The target is a bacterial SnoaL-like polyketide cyclase.

Target sequence: MSAFQNATEFFHACESGRGWEACRGFAEHDAGFDSQATALTDISTLEAYTHWMHDIIHGPLSGSQYELNEATYDNENNTAIFFGTFFGVHSGEGGPIAPTGKKCASHYVYVMRLSDEGKITHMTKIWNDGWALAELGWV

Starting nanobody, numbered sequentially like the target: DVQLQASGGGSVQAGGSLRLSCVASQNLSSFFSVGWYRQVPGSQRERVALIGGSYTEYAGSVEGRFTISRDNAKNSIYLQMNNLKPEDSAVYYCRAFFVGEYWGQGTQVTVSS

The two are predicted to dock like this:
């Protein structure tokens, strides 16, 4: 499986809310994570991020869907870049307020660094959380 | 606003244990990232332990000795600190974060040799 195919499999497992157990085969055990999005500044490992995605998809934003809009791979730097859209609906419990039924369509970018063995070593998420959270009425 | 009240600090001999508590003024959703930070005078505040919905993280210096937990029914966050060392002496602050950042006033922990 190519590094790009491995990164793509991670993307779908993560965005489907399948959690770390479904994602860990594509990543280094200690893979890092970062984002400048204020909602994610406490998350520093890829594992923690996959738990965060699982929890939000199976909690406050149950019934969400996603779309992979564009994907590319930089062979010189072993880097995968994914542009996606998350379609959330605040229909579940566990959020900052009671369910409202509000929806969001939120753009994001994942930048994944891969090892020579094709395992993710780090992911950066570019995300306008302020926009998404405002659309949901959480801000 | 979320108000946080930290307690449980005190003085203890090296090797001892303390349990810190932090009570929130309102119910925190499981998506609040809640945690404990500590600070000695003249240094930056450092993260000690963090708990989200279904994940935890620990500073390497406390892993295996400290355990963070939360009880959402009681609006409470706990830090069990075992096998304390003099270098664990600090003011410990609880923090809650989701969309906004909220800090407790801190509780002093002092570990004697």
């Amino acid at each position: 499986m190519s590094a790009f195919q491995n990164a793509t499999e991670f993307f779908h497992a993560c965005e489907s809310g399948r959690g770390w157990e479904a994602c860990r085969g594509f990543a280094e055990h200690d893979a890092g994570f970062d984002s400048q999005a204020t909602a994610l500044t406490d998350i520093s490992t890829l594992e923690a991020y996959t738990h965060w995605m699982h929890d939000i998809i199976h909690g406050p934003l149950s019934g969400s869907q996603y779309e992979l809009n564009e994907a590319t791979y930089d062979n010189e730097n072993n880097t995968a870049i994914f542009f996606g859209t998350f379609f959330g609906v605040h229909s579940g419990e566990g959020g900052p307020i009671a369910p409202t039924g509000k929806k969001c369509a939120s753009h994001y970018v994942y930048v994944m660094r891969l090892s020579d063995e094709g395992k993710i070593t780090h992911m950066t998420k570019i995300w306008n959380d302020g926009w998404a959270l405002a659309e949901l009425g959480w801000v | 606003d979320v108000q946080l009240q930290a307690s449980g600090g005190g003085s203890v001999q090296a090797g001892g244990s303390l349990r810190l508590s932090c009570v929130a003024s309102q119910n925190l959703s499981s998506f609040f990232s809640v945690g404990w930070y500590r600070q000695v005078p003249g240094s930056q505040r450092e993260r000690v332990a963090l708990i989200g919905g279904s994940y935890t993280e620990y500073a390497g210096s406390v892993e295996g000795r400290f355990t963070i937990s939360r009880d959402n029914a009681k609006n409470s966050i706990y830090l069990q600190m075992n096998n304390l060392k003099p270098e664990d002496s600090a003011v410990y602050y609880c923090r809650a974060f989701f969309v906004g950042e909220y800090w407790g006033q801190g509780t002093q922990v002092t570990v004697s040799s």

All structures and outcomes here are computed, and none has been checked by experiment.

What does L50G/R95L, in the nanobody's CDR2 and CDR3, do to the starting design?

Prediction: The modelled interface deteriorates sharply. In the parent, the best design so far, Leu50 rests against target Asp42 and Arg95 forms a salt bridge with it. The variant has no reliable pose. Losing the charge partner is a plausible cause, though the two swaps cannot be separated.

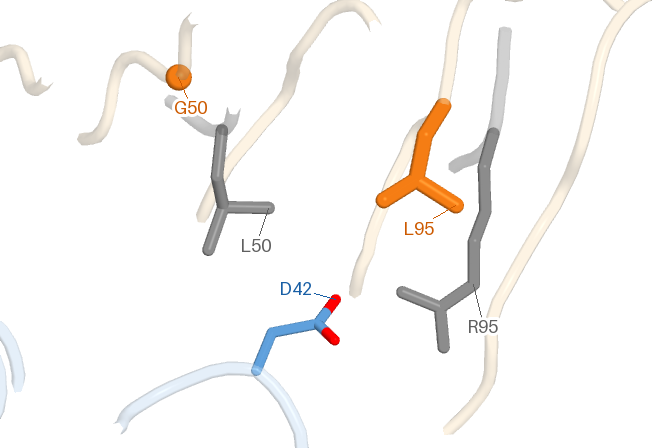
L50G/R95L beside target Asp42, with old side chains gray, new ones orange and target residues blue. These views use one predicted model apiece and draw its polar contacts as dashes; the text follows the consensus of the predictions, so the two can differ.

How does E57S in CDR2 fare?

Prediction: It underperforms in silico. Glu57 hydrogen-bonds to target Ser44 and Thr45. Serine is probably too short to reach those partners, and the variant's placement is uncertain.

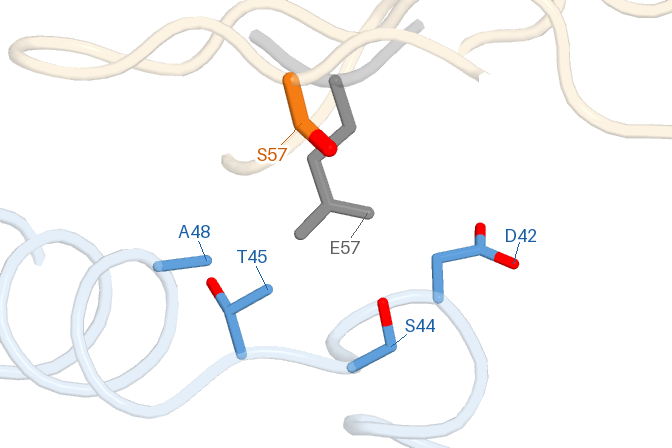
E57S with target Asp42, Ser44, Thr45 and Ala48.

What follows from Y55I in CDR2?

Prediction: The swap is expected to hurt. Tyr55 lies against Ala48 and His51 on a target helix. No dependable pose emerges with isoleucine, whose branched shape may be a poor substitute for a flat ring.

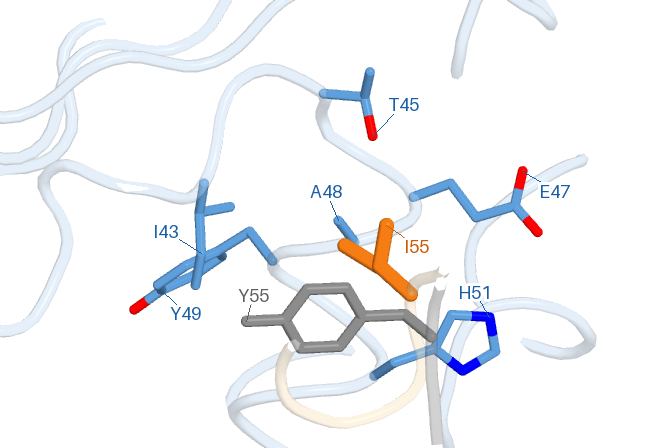
Y55I laid onto the parent's pose, near target Glu47, Ala48 and His51.

What about Y55K/F98W, in CDR2 and CDR3?

Prediction: Predicted affinity decreases greatly. Lysine replaces the ring on the target helix, while tryptophan enlarges Phe98, which contacts target Pro96 and Trp138. The binding mode is unresolved, and either swap could be responsible.

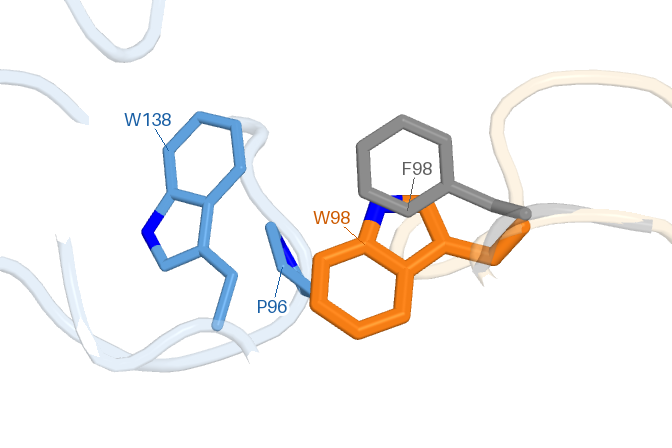
F98W laid onto the parent's pose, beside target Pro96 and Trp138.

How does F98M compare with the parent?

Prediction: It is predicted to destabilize the complex. Methionine is hydrophobic but flexible, and the model cannot place this variant with confidence. Target Pro96 and Trp138, both ring-bearing, may prefer an aromatic neighbour.

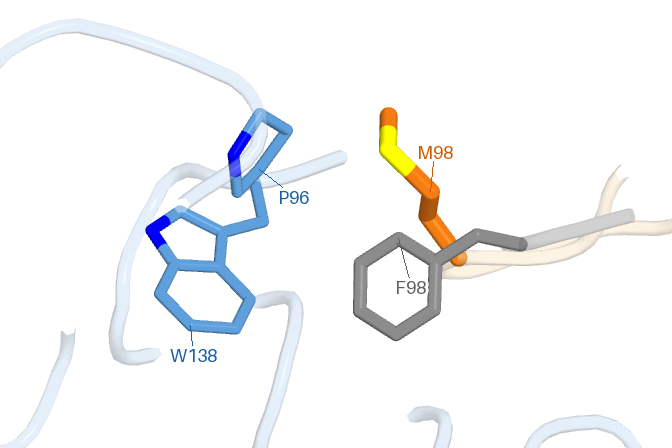
F98M with target Pro96 and Trp138.

What happens with Y55F/F98M?

Prediction: This variant underperforms in silico, with no trustworthy pose. Phenylalanine retains the ring that meets target Ala48 and His51 in the parent, dropping only the hydroxyl. Since F98M is unfavorable alone, the result says little about that hydroxyl.

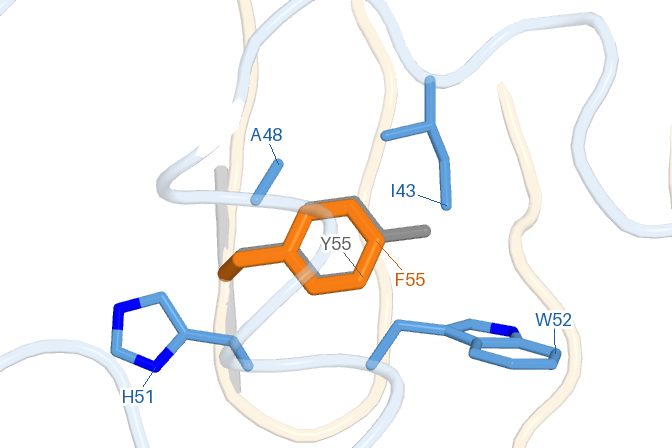
Y55F among target Ile43, Ala48, His51 and Trp52.

What is the effect of S54N/V99K, in CDR2 and CDR3?

Prediction: The pair is expected to hurt badly. Ser54 hydrogen-bonds to target Asp55 through both backbone and side chain, and Val99 contacts target Val139. Asparagine may disturb the bonding geometry, or lysine may bring charge to a nonpolar spot. Without a settled pose, both remain guesses.

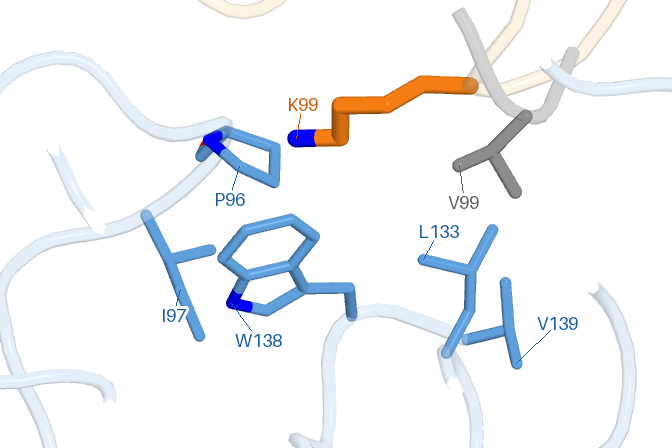
V99K laid onto the parent's pose, near target Leu133, Trp138 and Val139.

How does F31L/G52M, in CDR1 and CDR2, perform?

Prediction: Predicted affinity increases greatly, and this variant becomes the parent. Phe31 contacts target Ile56 and Gly94, whereas Leu31 meets Ile56, Pro60 and Trp138. Gly52 has no steady contact, but Met52 reaches target Ile43, Ala48 and Trp52. Filling that hydrophobic space probably helps, though neither swap is tried alone.

Elsewhere, Tyr55 gains target Glu47 and Phe97 gains target Thr41. Leu50 and framework Arg47 lose their contacts with target Asp42, and Ser54 loses its backbone bond to target Asp55.

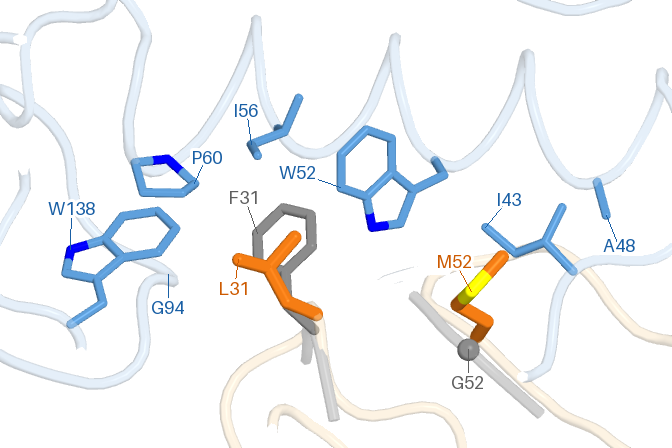
F31L/G52M with target Ile43, Ala48, Trp52, Ile56, Pro60 and Trp138.

What does S30D in CDR1 do?

Prediction: The modelled interface is essentially as good as before, and the parent stays. Serine and aspartate both only graze target Gly94, so the new charge apparently finds no partner.

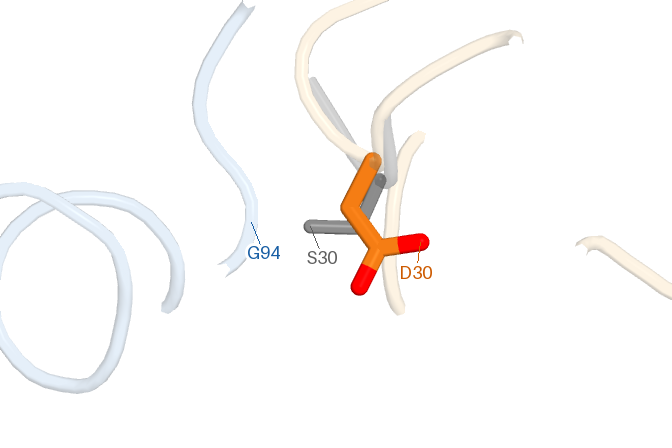
S30D beside target Gly94.

What does S30I do at the same position?

Prediction: It outperforms the parent in silico and is carried forward. Where serine just brushes target Gly94, Ile30 nestles against target Asp55, Pro60 and Gly94, and its backbone hydrogen-bonds to that of Gly94. The larger nonpolar side chain likely covers surface that serine and aspartate leave unused.

Nearby, Leu31 trades target Pro60 for Pro96. Ser29 gives up a hydrogen bond to the target's Gly94 backbone, and Met52 loses contact with target Trp52.

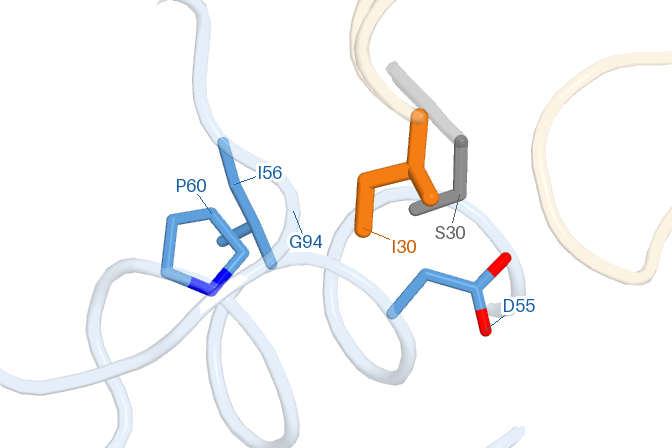
S30I with target Asp55, Ile56, Pro60 and Gly94.

What comes of S54L/F98N, in CDR2 and CDR3?

Prediction: The swaps are predicted to destabilize the complex severely. In the current parent, Ser54 again has its backbone bond to target Asp55, and Phe98 leans on target Leu133. The variant, whose pose is uncertain, makes a small polar residue bulky and greasy and an aromatic one polar. Either mismatch could matter.

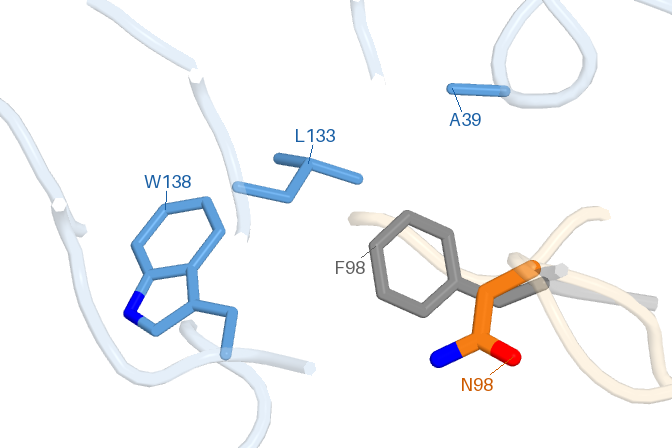
F98N with target Ala39, Leu133 and Trp138.

How does S54T/F98W fare at those positions?

Prediction: Predicted affinity is about level, so the parent is retained. Thr54 preserves the backbone bond to target Asp55. Trp98 keeps target Leu133 and adds Pro96 and Trp138. The contacts do not explain why this broader packing brings no net gain.

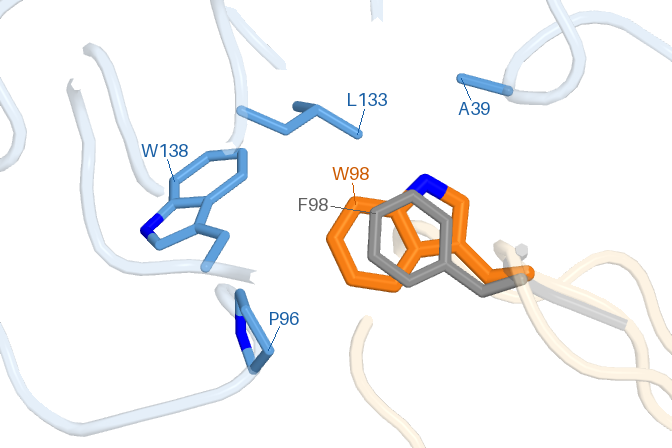
F98W with target Ala39, Pro96, Leu133 and Trp138.

What is the outcome of L31F/M52L, in CDR1 and CDR2?

Prediction: The modelled interface deteriorates. Phe31 keeps leucine's contacts with target Ile56, Pro96 and Trp138 and adds Pro60 and Gly95. Leu52 keeps methionine's contact with target Ile43 and adds Trp52. These contacts do not account for the decline, and touching more residues need not mean fitting better.

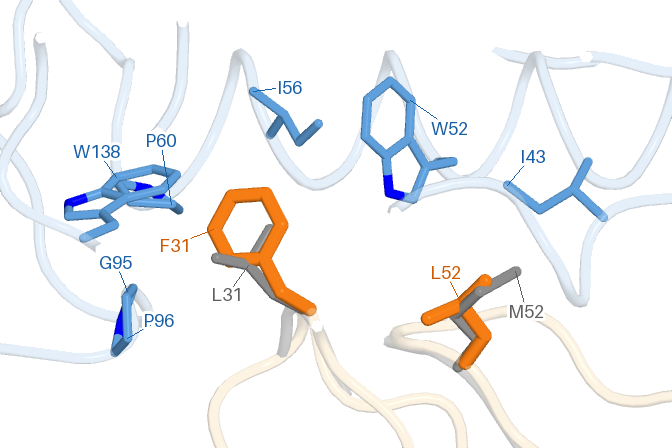
L31F/M52L with target Ile43, Trp52, Ile56, Pro60, Pro96 and Trp138.

Where does Y55V/F97Y, in CDR2 and CDR3, stand against the parent?

Prediction: It underperforms in silico by a wide margin. Val55 still touches target Ala48 and His51 but loses Glu47. Tyr97 stays against target Thr41 and adds hydrogen bonds to it and to the Thr38 backbone. Given Y55I, the missing ring is the likelier cause, although Tyr97 may also carry a cost.

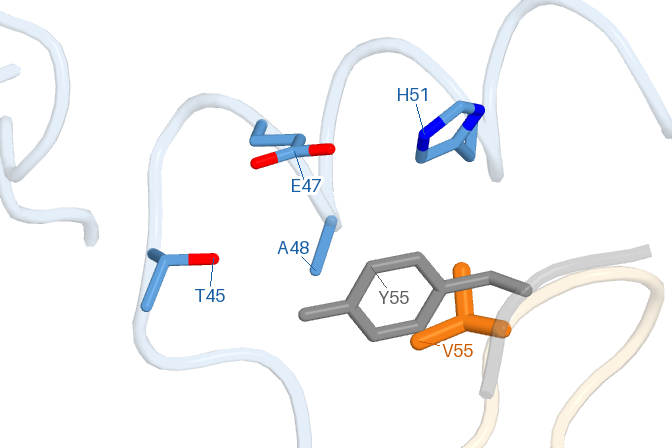
Y55V with target Thr45, Glu47, Ala48 and His51.

What does F98W/V99L in CDR3 do?

Prediction: The modelled interface improves, and both swaps are kept. Trp98 extends phenylalanine's contact with target Leu133 to include Pro96 and Trp138. Val99 only skims target Thr38, Leu133 and Val139, while the longer Leu99 settles against Thr38, Ala39 and Leu133. Ser54 also gains a hydrogen bond to target His51. The neighbouring side chains may together cover this largely hydrophobic patch better, but neither can be credited alone.

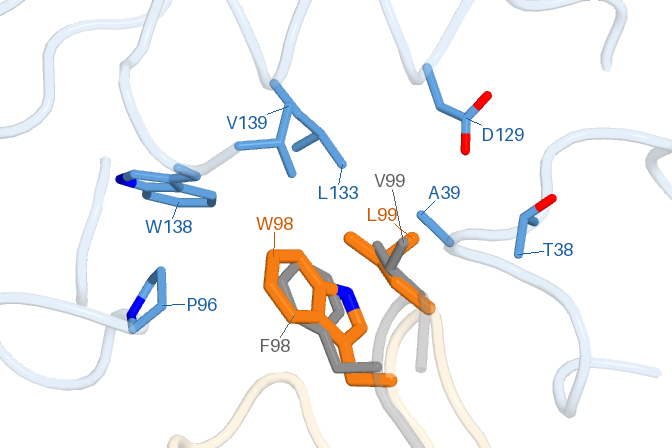
F98W/V99L with target Thr38, Ala39, Pro96, Leu133, Trp138 and Val139.

The best design overall carries S30I/F31L/G52M/F98W/V99L. It far outperforms the start in silico, and its interface is modelled with confidence.

Final sequence: DVQLQASGGGSVQAGGSLRLSCVASQNLSILFSVGWYRQVPGSQRERVALIMGSYTEYAGSVEGRFTISRDNAKNSIYLQMNNLKPEDSAVYYCRAFWLGEYWGQGTQVTVSS

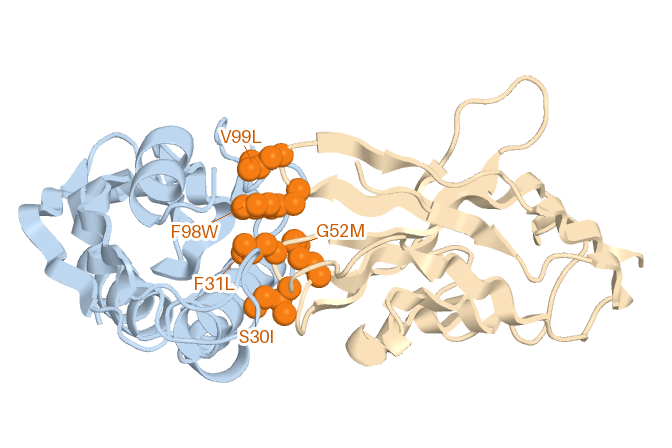
The final complex, with the target pale blue, the nanobody pale orange and side chains that differ from the start as orange spheres.

For this target, the predictions favor hydrophobic packing around a retained set of polar contacts. In CDR1, they favor isoleucine at 30 against target Pro60 and Gly94, and leucine at 31 against target Pro96 and Trp138. In CDR2, they favor methionine at 52 beside target Ile43, and the tyrosine ring at 55 along target Glu47, Ala48 and His51. In CDR3, Phe97 meets target Thr41, while an aromatic at 98 and leucine at 99 flank target Leu133. The support for Leu31, Met52, Trp98 and Leu99 comes from paired swaps.

The polar residues to keep are Arg95 and Ser33 at target Asp42, a small hydroxyl-bearing residue at 54 by target Asp55, and Glu57, which bonds to target Ser44 and Thr45 in the starting design. The predictions argue against shortening Glu57 to serine or giving up the ring at 55 or 98. Less certainly, because the swaps come in pairs, they also disfavor stripping Leu50 and Arg95, putting asparagine or leucine at 54, and placing lysine at 99.